# Editing a nanobody against a dinitrogenase iron-molybdenum cofactor biosynthesis domain-containing protein

The target is a dinitrogenase iron-molybdenum cofactor biosynthesis domain-containing protein.

Target sequence: MAKKIIIPVENQNGLEAKLAGHFGRAPYFAVIEMEENGELVSLKTVANFDEHFGGRGHAHDNILSEKPDIIIVYGMGPRGLASMAEAGVLVLKAQGNTVQEVLAAFRENKLEVIAEGCDHGHHCH

Starting nanobody: QVQLVESGGGLVQPRGSLRLSCAASGFTLRNYVVSWYRQAPGKEREMVSTIIMLFPLTNYSDSVKGRFTISRDNAKNTVYLHMNSLKPEDTAVYYCNAATPSRNPWGQGTQVTVSS

Predicted starting complex, target first:
Amino acid sequence: MAKKIIIPVENQNGLEAKLAGHFGRAPYFAVIEMEENGELVSLKTVANFDEHFGGRGHAHDNILSEKPDIIIVYGMGPRGLASMAEAGVLVLKAQGNTVQEVLAAFRENKLEVIAEGCDHGHHCH
Amino acid sequence: QVQLVESGGGLVQPRGSLRLSCAASGFTLRNYVVSWYRQAPGKEREMVSTIIMLFPLTNYSDSVKGRFTISRDNAKNTVYLHMNSLKPEDTAVYYCNAATPSRNPWGQGTQVTVSS
């Protein structure tokens, strides 16, 4: 059964796309479907219209409509983490610079959960 | 109330086997990352194995690779650590941890003692 993973990205370069630094202000999101055994089923890229139109809405509205199981980011603020927790979405800390590198680390289960305390000092270890 | 309970520890001879269980109550492990840690007397707590419940994807410390296996049973809301080829160096209190963005509960621990 495939799971849906979303990664904020700077461009539309698929597996080579560079991760964006901020979830809510990312210009794009990579939407990935992956089988339980780690096989990539699909990858599509969607634009973040909140970023493009200067809206006060949260990028999570578009992302939650994709019904993700997992979000992988460098960091997320407390309000974002609370929203993901309420929706049952797991949030993992990215390792690597591109979608491909991050997915490789994910397949090896090397990514840690981002928890509320992890955002306070930028050092969760 | 949110709780993790480890069980299955005990005294075992070298090269023996044990199965540890980590059962969750008051919440569902489905969207958690579950990990086993251990702490021997006088040593720092160290990661043993971890599982992303949604897949599952697993990882192991180098010291236990090939000997220990982590597994899940979603219907029982439980994670297992199957320990084979046990060595005296595996003697420790074993702890279960489950993590999401909002929660990070720990169990109380179960003692594993491998006789020398």

All structures and binding outcomes here are predictions, with no measurements behind them.

## Candidate 1: L57P

L57P, in CDR2, is expected to give a much weaker binder than the starting design. L57 rests against target F106 and R107, and its backbone hydrogen-bonds to target N109. With proline there, no reliable binding pose emerges. Proline restricts the backbone and has no amide hydrogen, so it may upset both the local shape and the bond to N109. The starting design remains the running best.

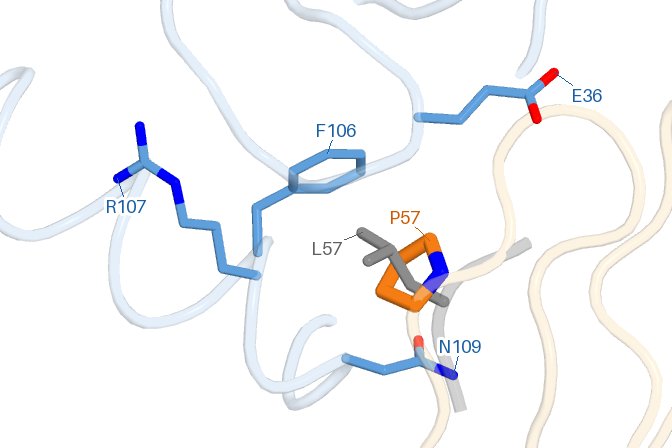
L57P near target E36, F106, R107 and N109, with the old side chain in gray, the new one in orange and target residues in blue. In every panel, a dashed line is a polar contact in that particular model; the discussion ignores those that don't recur across predictions.

## Candidate 2: I52L

The CDR2 edit I52L makes a better predicted binder. Isoleucine touches target F106 and N109, while leucine keeps only F106, and binder L54 loses its contact with target D69. These losses do not explain the gain, though moving the side-chain branch away from the backbone may ease the fit beside the aromatic ring. I52L is carried forward.

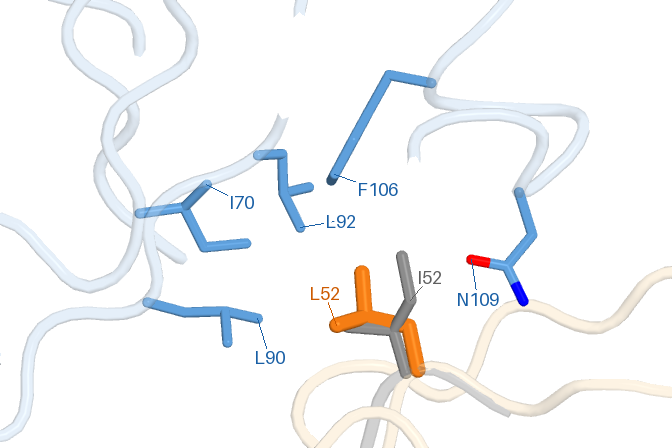
I52L with target I70, L90, L92, F106 and N109.

## Candidate 3: N31E

N31E, in CDR1, is predicted to destabilize the complex relative to the running best. N31 grazes target G88 and L90. Glutamate keeps only the faint L90 contact, and binder P101 in CDR3 comes away from target V91. The longer side chain gains no partner for its charge and may unsettle the neighboring loop. The edit is dropped.

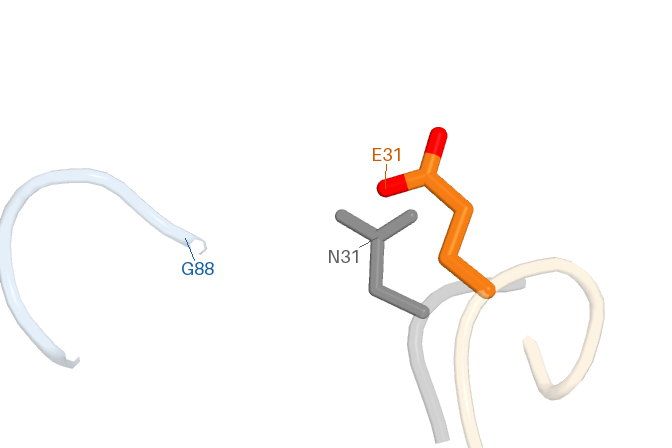
N31E beside target G88.

## Candidate 4: L54E and N104F

Together, L54E in CDR2 and N104F in CDR3 give a far poorer predicted binder. In the running best, L54 lies against target I70 and N104 has no consistent target contact. The edited nanobody cannot be placed with confidence. A carboxylate next to the target's hydrophobic I70 and acidic D69 is a plausible cause, but N104F could also contribute. Neither edit is kept.

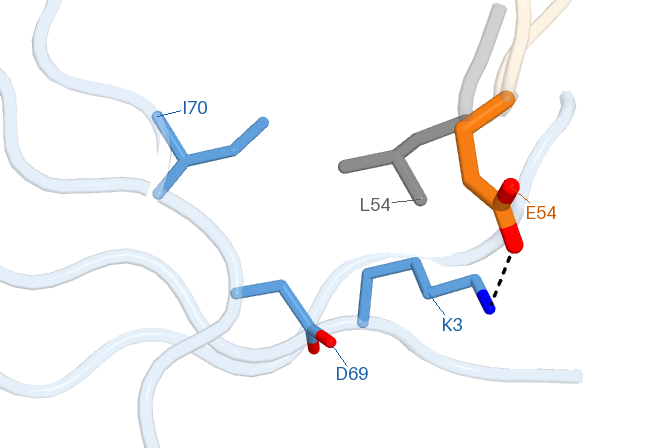
L54E with target K3, D69 and I70.

## Candidate 5: A99I

With A99I in CDR3, the nanobody is expected to be a weaker binder. Alanine and isoleucine both meet target V113, so the extra bulk finds no new partner, while binder P101 again loses target V91. The branched side chain may nudge CDR3 out of position. The running best keeps A99.

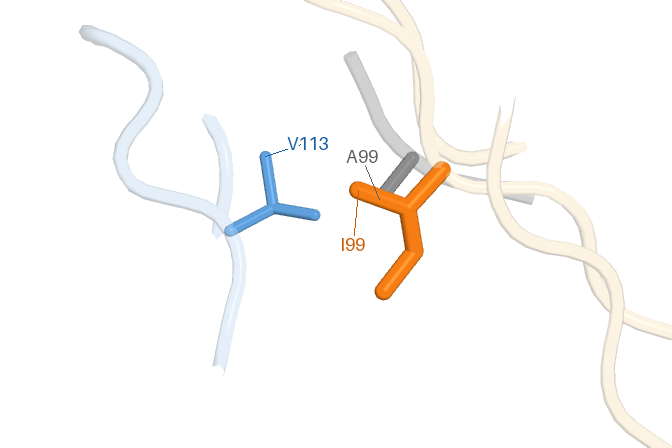
A99I beside target V113.

## Candidate 6: N31V

N31V yields a poorer predicted binder and is set aside. Like glutamate at this CDR1 position, valine brushes target L90 but no longer G88. Binder P101 loses target V91, although binder L54 picks up target K3 and D69. Since a charged and a hydrophobic replacement both fall short, asparagine's small, neutral amide seems better suited to the surface near G88.

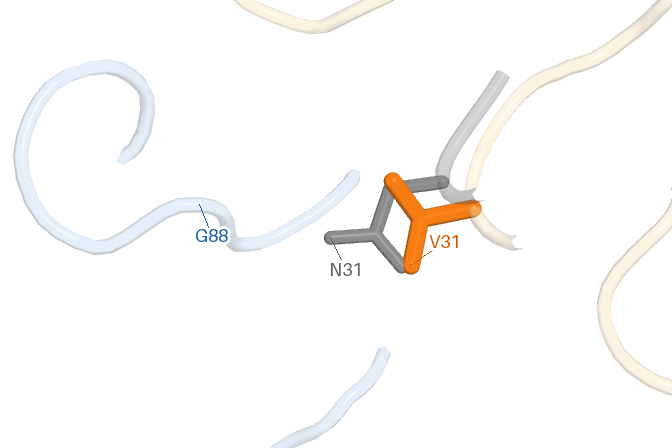
N31V beside target G88.

## Candidate 7: L52G and T58S

The CDR2 pair L52G and T58S is predicted to destabilize the complex severely. L52 sits against target F106, whereas T58 only skims target E108 and N109. After the edits, the pose is too uncertain to read. Glycine removes a hydrophobic side chain and loosens the backbone, making it the likelier cause, though this candidate cannot separate the two effects. Both edits are discarded.

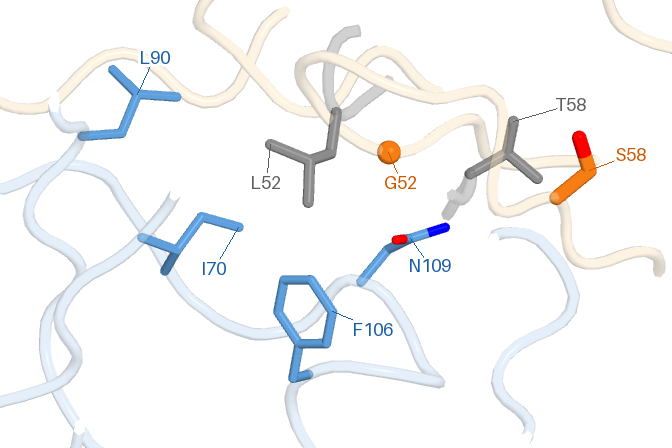
L52G and T58S with target I70, L90, F106 and N109.

## Candidate 8: L57F and A99K

Combining L57F in CDR2 with A99K in CDR3 is expected to make a stronger binder. F57 preserves leucine's contacts with target F106, R107 and N109, including the backbone hydrogen bond, and also reaches target M34 and G38. K99 touches target V113, as alanine does.

Elsewhere, binder framework residue R72 forms a salt bridge with target E36, binder L54 gains target K3, and binder P101 trades target V91 for G88. The aromatic ring probably helps by covering more surface, but neither edit is tested alone, so the credit belongs to the pair. Losing the V91 contact evidently need not be decisive. Both edits join I52L in the running best.

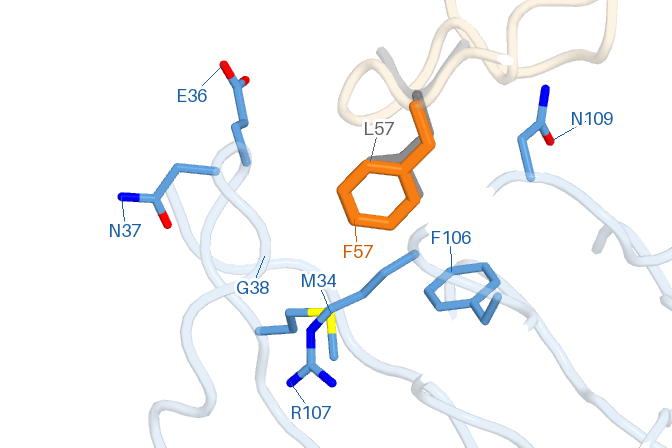
L57F among target M34, G38, F106, R107 and N109.

## Candidate 9: T50D

A far poorer predicted binder results from T50D in CDR2. T50 hydrogen-bonds through its backbone to target N109. Aspartate still bonds to N109, but the pose shifts. Binder V33, L52 and L54 lose target V113, I70 and K3, respectively, while binder Y32, F55 and P56 gain target V113, I70 and E36. The rearrangement may reflect the cost of bringing a charge into the interface. T50 stays.

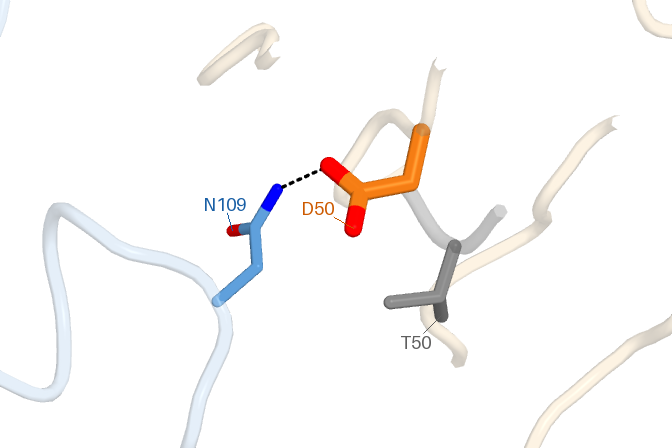
T50D beside target N109.

## Candidate 10: L52D

L52D is predicted to destabilize the complex greatly. In the current running best, this CDR2 leucine nestles against target I70 and F106. With aspartate, no dependable pose is found. A short, charged side chain would have to shed water beside two nonpolar residues that offer no hydrogen bonds in return, which likely explains the loss. Leucine is retained.

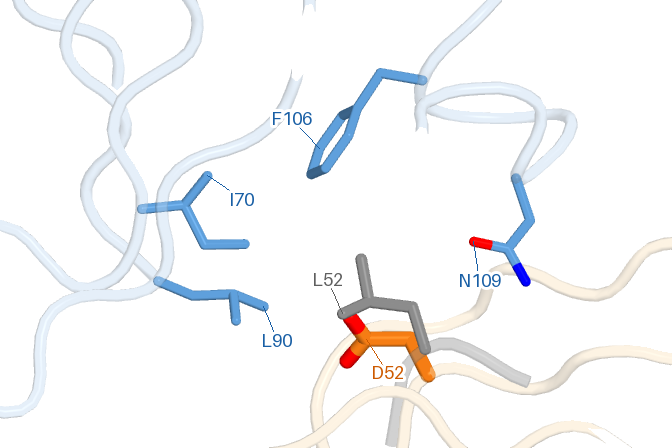
L52D laid onto the earlier design's pose, with target I70, L90, F106 and N109.

## Candidate 11: I51L and L52I

The candidate carrying I51L and L52I, both in CDR2, is expected to be a weaker binder. Position 51 has only a glancing contact with target N109 either way. I52 keeps target F106 but exchanges I70 for N109. Binder F55 loses target E35, binder F57 loses its packing against N109, and the salt bridge from binder R72 breaks.

In return, binder V33 and F55 gain target L90 and I70, respectively, and binder N59 bonds to the N109 backbone. The outcome agrees with the preference for leucine in candidate 2, although I51L may share the blame. Neither edit goes forward.

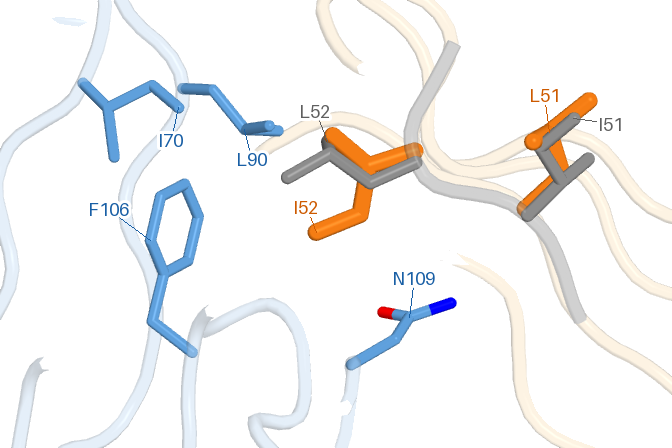
I51L and L52I with target I70, L90, F106 and N109.

## Candidate 12: T100I

In CDR3, T100I makes a much poorer predicted binder. Threonine lightly touches target L90, V113 and A115, and isoleucine keeps only A115. Binder L52, F57 and P101 lose target I70, M34 and G88, respectively, while binder F55 gains I70. The slight direct contacts do not account for so large an effect. A bulkier, nonpolar residue may change how the loop sits. The running best is unchanged.

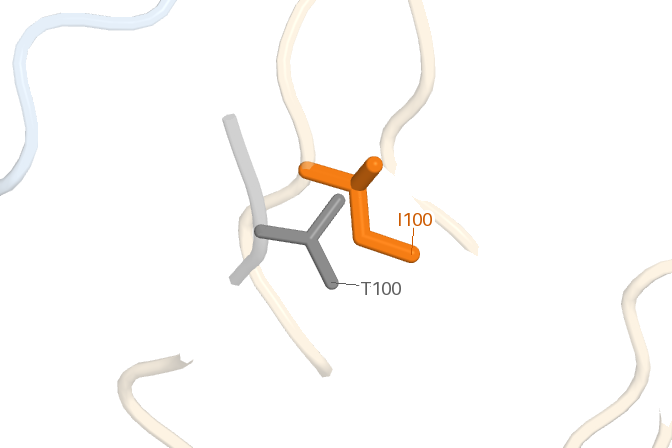
T100I, with no target residue close enough to be drawn.

## Candidate 13: L52S

With L52S, the nanobody is expected to be a far weaker binder. Leucine's packing against target I70 and F106 gives way to an unresolved pose. Serine is uncharged, so charge alone cannot explain the pattern at this CDR2 position. Serine, aspartate and glycine all lack the hydrophobic bulk that this patch appears to need. The edit is dropped.

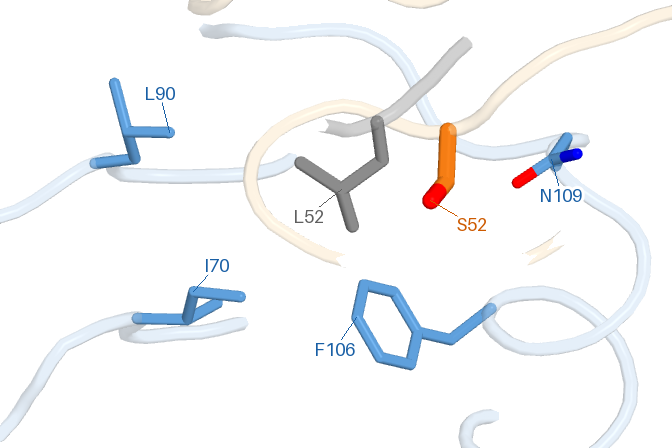
L52S with target I70, L90, F106 and N109.

## Candidate 14: P101T

P101T, in CDR3, is predicted to stabilize the complex. Proline lies against target A85, G88, V89 and L90 and shares a backbone-to-backbone hydrogen bond with target E116. Threonine keeps that bond, contacts target L81 and A85, and adds hydrogen bonds to the backbones of target V89 and V91. Its hydroxyl can both donate and accept, which probably suits these backbone groups better than proline's ring does.

Binder N31 now bonds to the backbone of target G88, and target I70 gains binder F55 while losing binder L52. P101T enters the running best.

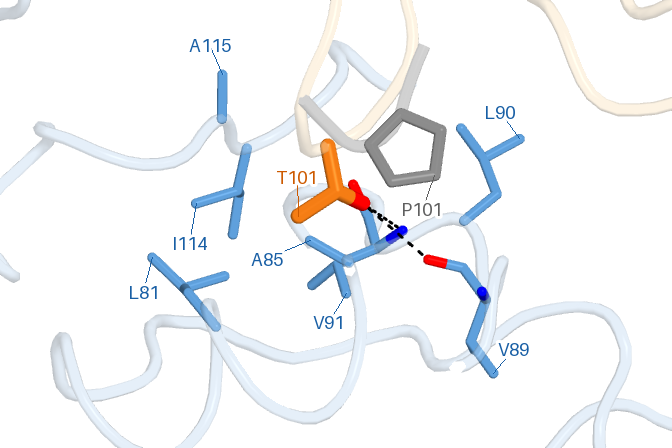
P101T among target L81, A85, V89, L90 and V91.

## Candidate 15: T100D

T100D leaves predicted binding about the same. Aspartate, like threonine, only grazes target L90, V113 and A115. Set beside T100I, this suggests that the CDR3 position stays largely exposed to water and suits a small polar side chain, charged or neutral. With no clear gain, the running best keeps T100.

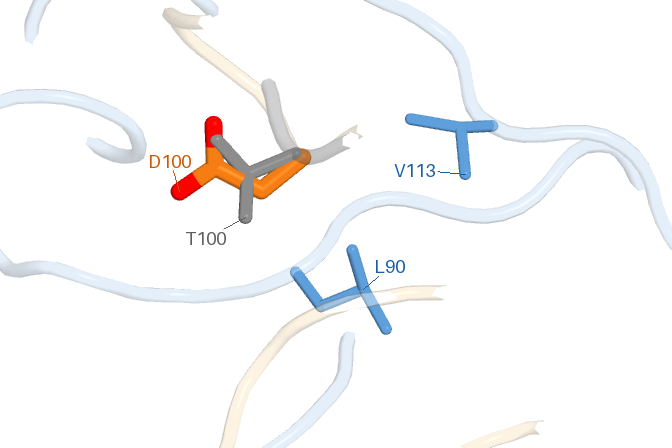
T100D with target L90 and V113.

## The design with I52L, L57F, A99K and P101T

Candidate 14 is the best design overall, and a far better predicted binder than the starting nanobody. Its interface is modelled with confidence, although it leaves binder R30 close to the like charge of target K3.

Final sequence: QVQLVESGGGLVQPRGSLRLSCAASGFTLRNYVVSWYRQAPGKEREMVSTILMLFPFTNYSDSVKGRFTISRDNAKNTVYLHMNSLKPEDTAVYYCNAKTTSRNPWGQGTQVTVSS

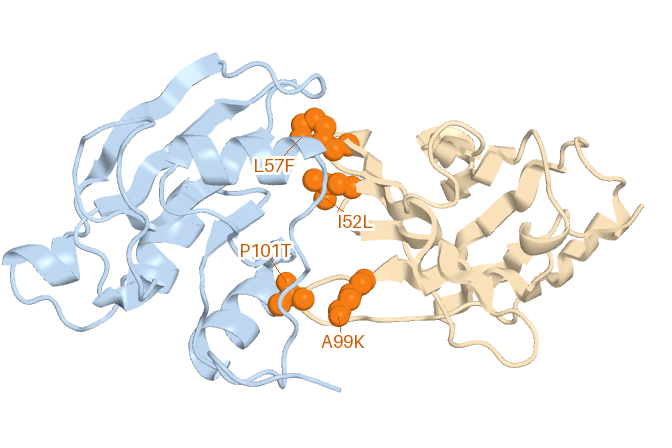
The whole final complex, with the target in pale blue, the binder in pale orange and the side chains that differ from the start as orange spheres.

## What this target wants from a binder

The predictions favor a hydrophobic CDR2 spread over target M34, I70 and F106. Binder position 52 does best with leucine, and isoleucine comes next. Binder L54 covers target K3 and I70, while the unedited F55 reaches broadly across the patch. Phenylalanine at 57 extends the packing to target M34 and G38, though its benefit is seen only together with K99, which rests on target V113.

Around this core, the predictions favor well-placed polar groups. The backbones of binder T50 and F57 bond to target N109, and binder R72 pairs with target E36. Asparagine at 31 and threonine at 101 supply neutral hydrogen-bonding partners for the target backbone at G88, V89 and V91, with T101 also anchored to target E116.

The clearest things to avoid in the binder are small or charged residues at 52, proline at 57, aspartate at 50 and isoleucine at 100. Glutamate or valine at 31 and isoleucine at 99 carry smaller predicted costs, and glutamate at 54 is suspect but untested alone. An added acid is tolerated only at the lightly touching position 100, among the positions where one is tried.